The binder covered a largely helical surface of an anti-anti-sigma factor from Dermacoccaceae, where small and hydrophobic residues were bordered by loops and by arginine and lysine side chains. All structures and binding outcomes described here were computational estimates, and none was measured.

Target sequence: MSDFVARSTRPHRYKSVPGFEVHQVLPGTELAVIGELNVNTISVVRDALSAAIDSGEGELRVRLHGAEVIDAAGLGVLVGADRRAAKAGRHLVLTDVSPRLDRVIRSTKLSRVLTWTTPPVAATA

Starting minibinder, 91 residues: MTKKKLKKIIKKIVKKIFRIFKKNGIGVHPKEGYVDLLVAIAMELLKDELSKKEVEENKEKAKEIMTKDFEYAIENGIEINPELVDLIEDN

In silico complex, binder last:
Amino acid sequence: MSDFVARSTRPHRYKSVPGFEVHQVLPGTELAVIGELNVNTISVVRDALSAAIDSGEGELRVRLHGAEVIDAAGLGVLVGADRRAAKAGRHLVLTDVSPRLDRVIRSTKLSRVLTWTTPPVAATA
Amino acid sequence: MTKKKLKKIIKKIVKKIFRIFKKNGIGVHPKEGYVDLLVAIAMELLKDELSKKEVEENKEKAKEIMTKDFEYAIENGIEINPELVDLIEDN
Repeated sequence: MSDFVARSTRPHRYKSVPGFEVHQVLPGTELAVIGELNVNTISVVRDALSAAIDSGEGELRVRLHGAEVIDAAGLGVLVGADRRAAKAGRHLVLTDVSPRLDRVIRSTKLSRVLTWTTPPVAATA
Repeated sequence: MTKKKLKKIIKKIVKKIFRIFKKNGIGVHPKEGYVDLLVAIAMELLKDELSKKEVEENKEKAKEIMTKDFEYAIENGIEINPELVDLIEDN
């Protein structure tokens, strides 16, 4: 007989932003962000990244395939997470970075700070 | 190098940052962590203007100047774009 206590349910998503998700692909190791990183969603992303940094070791991959960075707040969350990861002895890697975000990272010279990859060529599609 | 010369270089860099953001449709809002991002970008761009030794010698002063200017603009609700940066940073 299962008791309905907090430990028997999925983790609560205390969210108020429709269409935005941070998915734990591999807890503490790989996350996927889906939706827009903006002033309304950065707290969700920041909290998820901080928790992942604290709960894992080594490389932390953040998949941005389904995400868009449309303001400086969103970019700031990613840079902040990179610094926190480095302070914890970890290495943040952004994957599936869009052409627009790639241009911004290169133009601002954040390419010297961030590690990122663009989506692979469609040879596997 | 003198503080005056350093400020001139920083002003050039700040203009470039906001031009890049505008060109790429990146919005600029007063928000937590905003100043830290701008300073981080500016420090990387500063490496293109100064030698490695000059960057190291002026690093903390540059961070102080930028932090003050960006915090002032954010606290006063000043919307920053490339054409107005000179007016805001003269203080």

In the starting model, the binder's first helix met the target between R100 and T108. The following loop formed backbone hydrogen bonds with target I70 and A72, and the second helix ran from target A72, L75, G76 and V79 across to K109 and R112. Each mutant was made from, and compared with, the parent sequence, meaning the best design up to that point.

## F21V/L37S/E44Q

F21V/L37S/E44Q was strongly disfavored by the calculation. Binder F21 had touched target A72, L37 had rested on target A72, L75, G76 and V79, and E44 had met target K109, R112 and V113. The mutant could not be placed reliably. Loss of hydrophobic surface was a plausible cause, but no single edit could be blamed.

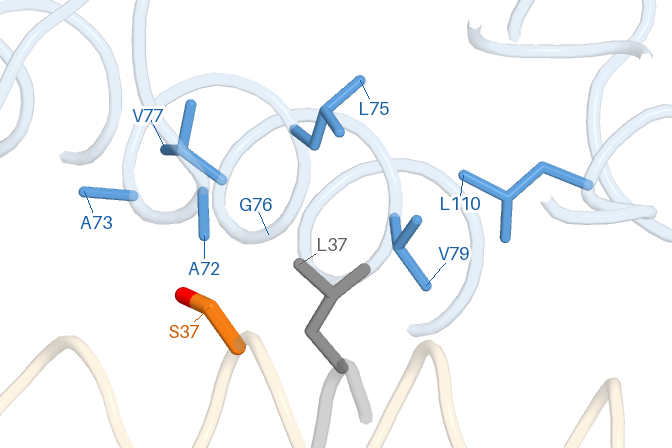
L37S near target A72, L75, G76 and V79, with the old side chain gray, the new one orange and target residues blue. Each close-up shows one of several predicted models, with close polar atoms joined by dashes; the text follows the consensus of the predictions, so the two can differ.

## F21L/I41W/E44I

F21L/I41W/E44I was expected to reduce affinity. Besides altering binder positions 21 and 44, it put a bulky indole where I41 had fitted against target T108 and L110. Crowding, or losing the acid near target R112, may have mattered, though the binding mode was too uncertain to tell.

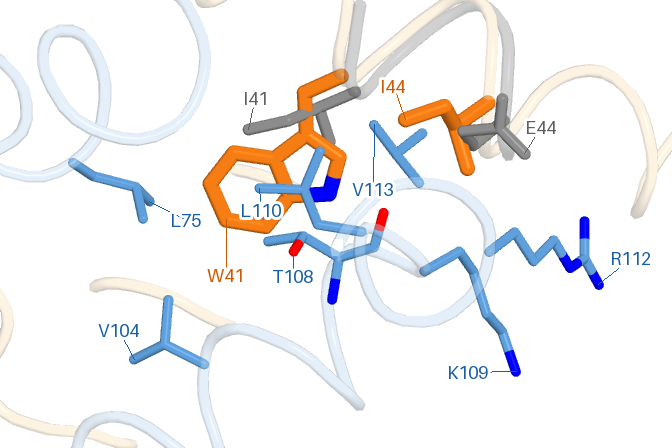
E44I and I41W laid onto the parent's pose, near target T108, L110 and R112.

## G27A/H29F/Y34R

G27A/H29F/Y34R left predicted affinity about the same and was not kept. Binder A27 preserved the backbone bonds to target I70 and A72 and added contact with D71. Binder F29 lost the histidine's contacts with target V39 and D71, while R34 reached target A73 as well as A72. Gains and losses may have canceled.

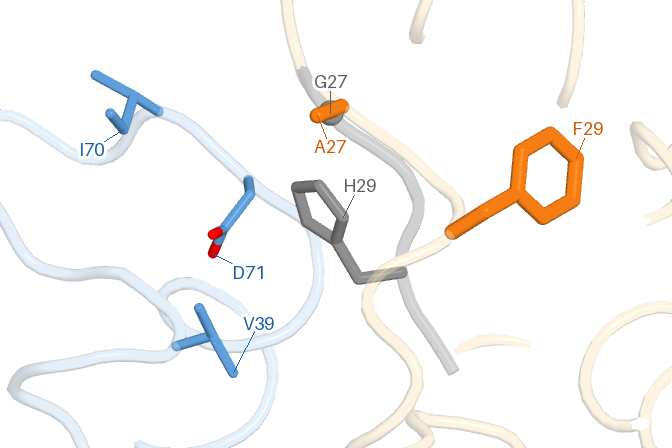
G27A and H29F beside target V39, I70 and D71.

## I41T

I41T was computed to be unfavorable. The isoleucine had lain against target T108 and L110, and the mutant gave no dependable pose. A smaller, more polar threonine probably covered that patch less well.

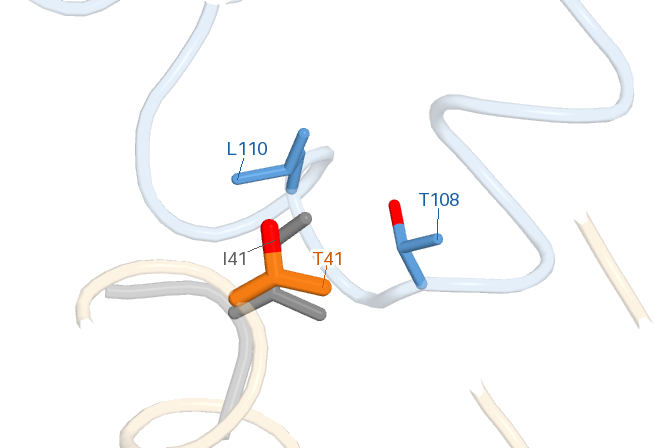
I41T with target T108 and L110.

## I20Y

The calculation disfavored I20Y. Binder I20 had leaned on target S107 and T108. The mutant's placement was uncertain, but a long aromatic side chain may have fitted poorly so close to the target helix.

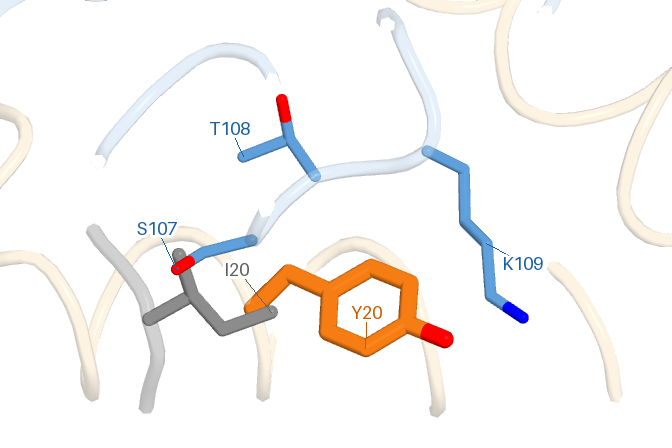
I20Y near target S107, T108 and K109.

## N24Y

N24Y was expected to enhance affinity greatly and entered the parent sequence. At the end of the binder's first helix, tyrosine retained the asparagine's backbone hydrogen bond to target R100 and contact with V104, and also reached target R103. An aromatic ring can lie along an arginine side chain while covering a neighboring valine, which likely explained the gain.

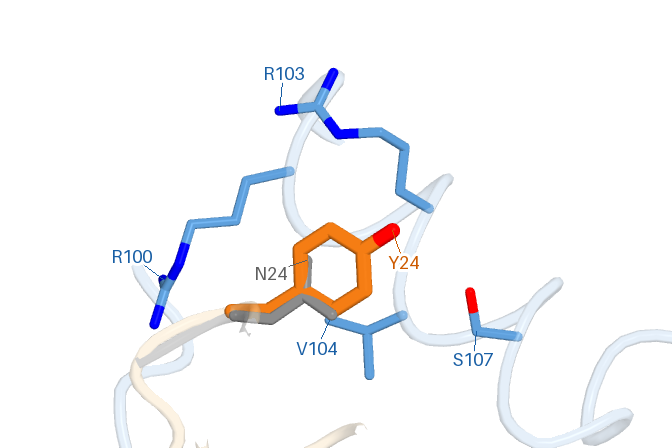
N24Y among target R100, R103 and V104.

## Y24Q

Y24Q was computed to be unfavorable, so tyrosine stayed. Glutamine kept the interactions with target R100 and V104 but lost R103, supporting the inference that the ring's extra packing mattered.

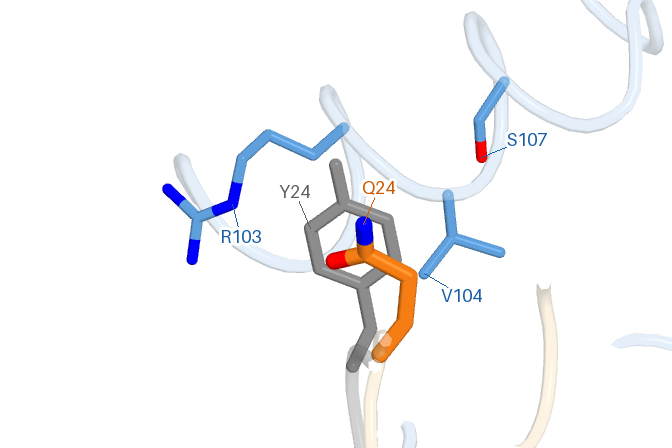
Y24Q beside target R103, V104 and S107.

## L37Q

L37Q was expected to reduce affinity sharply. Of the leucine's target partners, A72, L75, G76 and V79, glutamine retained only G76. Binder E44 also lost packing against target K109 and R112. Target alanine and glycine leave room for a nonpolar side chain here, but probably offered little to a polar amide.

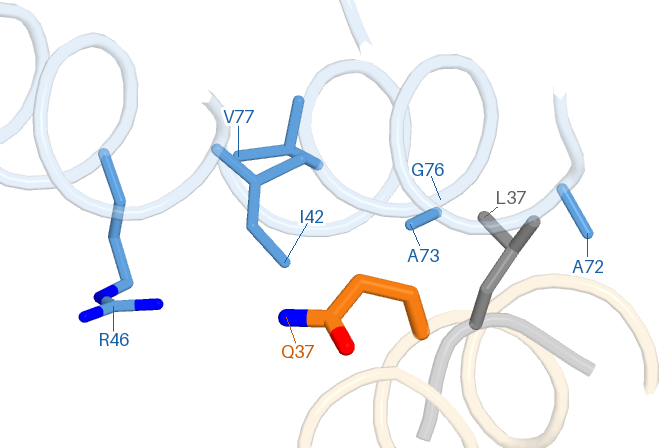
L37Q, with the old binder laid onto the new pose, near target A72, A73 and G76.

## I20V

I20V was disfavored by the calculation. Valine touched target S107 and T108 just as isoleucine had, so the contacts alone did not explain the result. Being one carbon smaller, it may have packed less snugly.

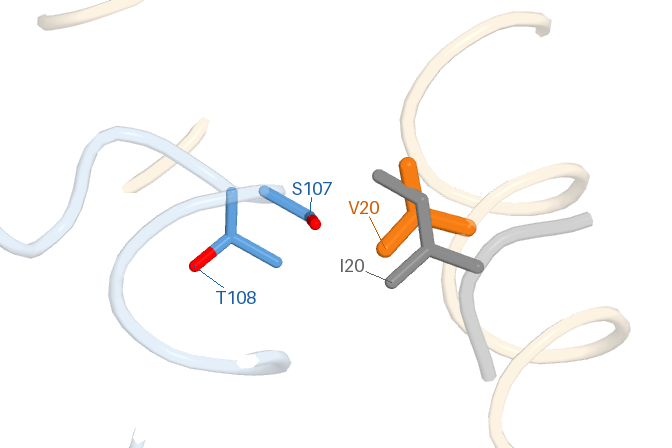
I20V against target S107 and T108.

## F21Y/E44D/K47R

F21Y/E44D/K47R was computed to be highly unfavorable. In the parent sequence, F21 only grazed target A72, L75 and T108, and K47 only brushed target R112, whereas E44 had packing contacts and a backbone hydrogen bond with R112. Shortening that acid may have been costly, but the combined edits and an unresolved pose left the cause open.

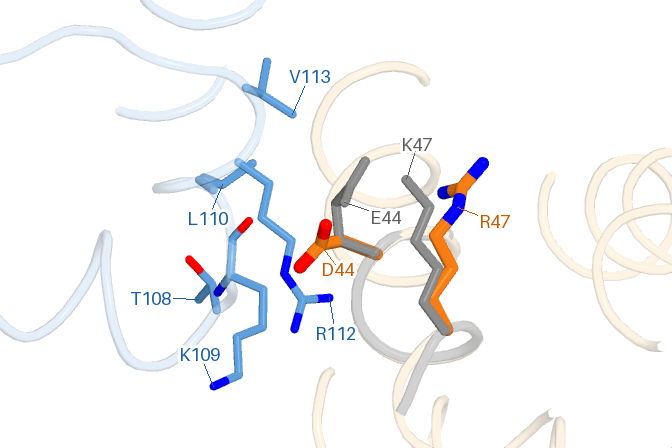
E44D and K47R laid onto the parent's pose, near target K109, R112 and V113.

## I20K

A large reduction in affinity was expected from I20K. No reliable arrangement replaced the isoleucine's packing on target S107 and T108. Lysine put a flexible, positive side chain near an already basic surface, at a site that seemed to prefer isoleucine's shape and nonpolar character.

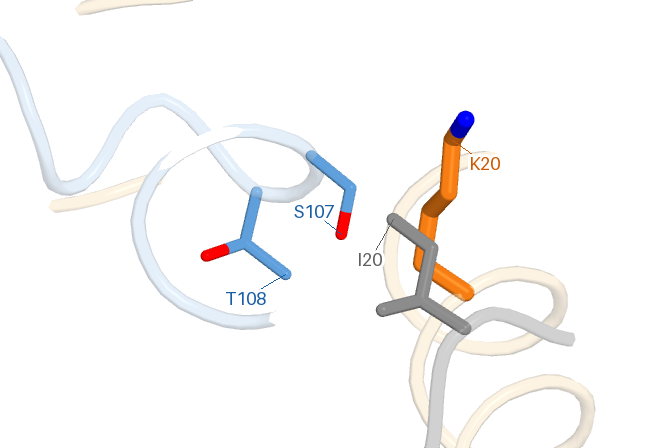
I20K next to target S107 and T108.

## G25Y

The calculation strongly disfavored G25Y. Binder G25 began the loop and made a backbone hydrogen bond to target R100, and the mutant had no trustworthy pose. Glycine often ends a helix with backbone angles that other residues adopt poorly, so tyrosine may have distorted the turn.

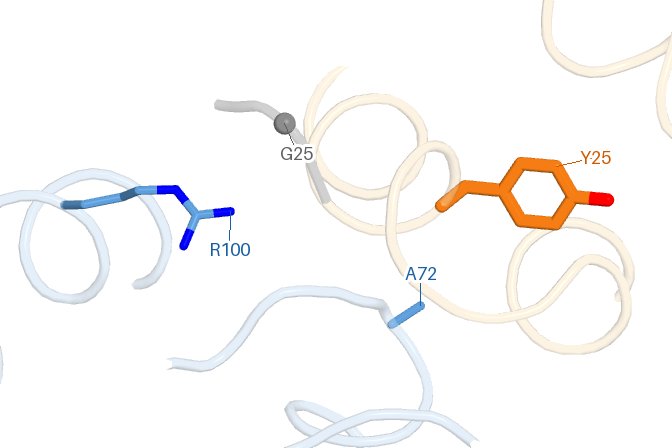
G25Y laid onto the parent's pose, with target A72 and R100.

## L45F

L45F was computed to be favorable and was carried forward with N24Y. In the binder's second helix, leucine had touched target K109, and phenylalanine spanned both T108 and K109. Binder D48 gained a salt bridge to target K109, while binder F21 took over from I20 against target T108. The broader ring plausibly seated this end of the helix better.

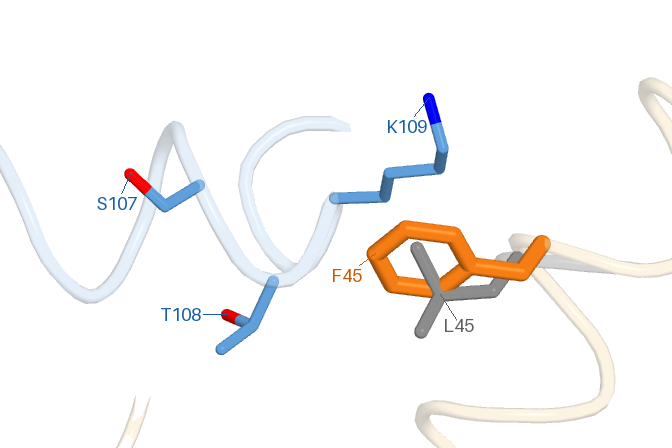
L45F near target S107, T108 and K109.

## K22R/K31H/Y34V

K22R/K31H/Y34V was favored by the calculation, and all three edits joined the parent sequence. In the binder's loop, K31 had only skimmed target V39, whereas H31 lay against V39, I42 and A73. Binder V34 kept the tyrosine's contacts with target A72 and A73, and position 22 had no consistent partner before or after. Although histidine made the visible change, its contribution was not isolated.

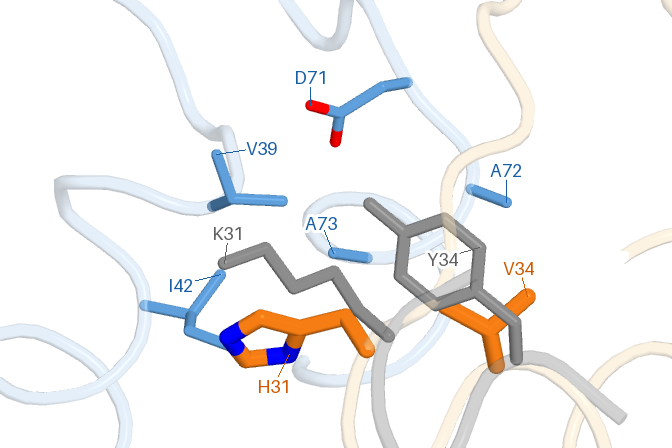
Y34V and K31H with target V39, I42, A72 and A73.

## L37W

L37W was expected to reduce affinity. Tryptophan still met target A72, L75 and G76 and added a hydrogen bond to the A72 backbone, but lost V79. Its flat, bulky ring probably matched the site less well than leucine, despite the added bond.

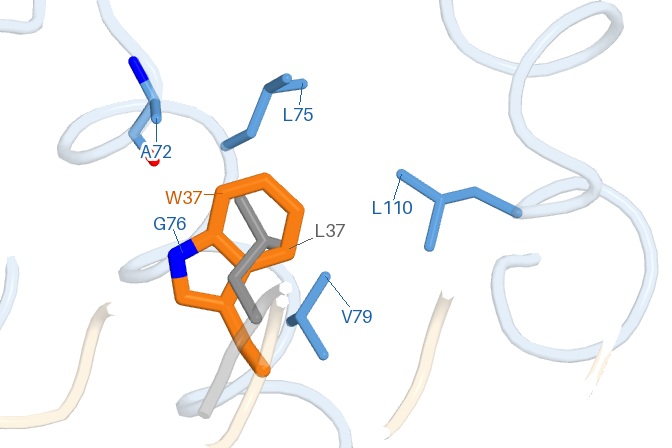
L37W among target A72, L75, G76 and V79.

## H31L

H31L was computed to be roughly neutral, and histidine was retained. Leucine kept contact with target V39 but lost I42 and A73, suggesting that those additional contacts were not essential.

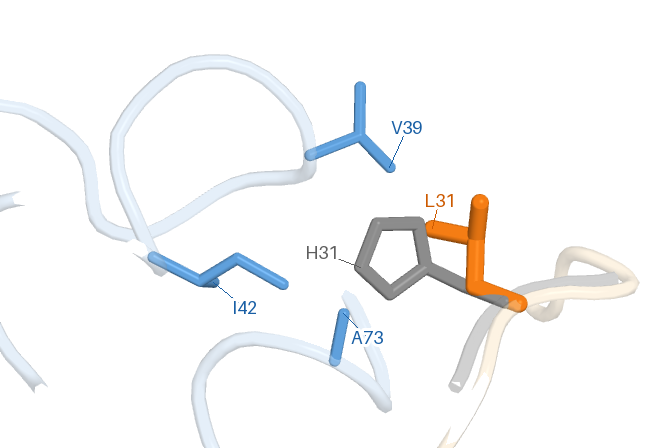
H31L beside target V39, I42 and A73.

## Design and interface preferences

The best design overall carried K22R/N24Y/K31H/Y34V/L45F. It had a confidently modelled interface and was strongly favored over the start by the calculation.

Final sequence: MTKKKLKKIIKKIVKKIFRIFRKYGIGVHPHEGVVDLLVAIAMEFLKDELSKKEVEENKEKAKEIMTKDFEYAIENGIEINPELVDLIEDN

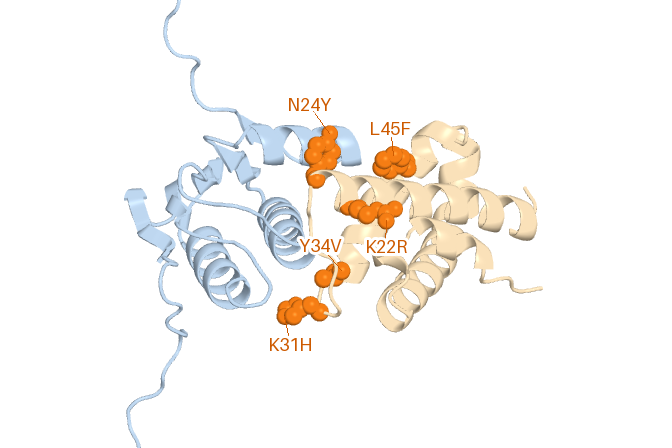
The final complex, with the target pale blue, the binder pale orange and side chains that differ from the start as orange spheres.

The predictions favored well-fitted aliphatic side chains at the heart of the interface: binder L37 on target A72, L75, G76 and V79, binder I41 on target T108 and L110, and binder I20 by target S107. At the basic rim they favored aromatic rings, with binder Y24 against target R103 and V104 and binder F45 against target T108 and K109. The preferred design also kept the acids E44 and D48 facing target K109 and R112, and a loop whose backbone bonded to target I70, A72 and R100. Binder positions 27, 29, 31 and 34 appeared more permissive, though most were changed only in combination.

The predictions argued against polar or oversized replacements at binder positions 20, 37 and 41, against trimming I20 to valine, and against tyrosine in place of G25. Every mutant that changed both F21 and E44 was also disfavored, although neither position was tested alone.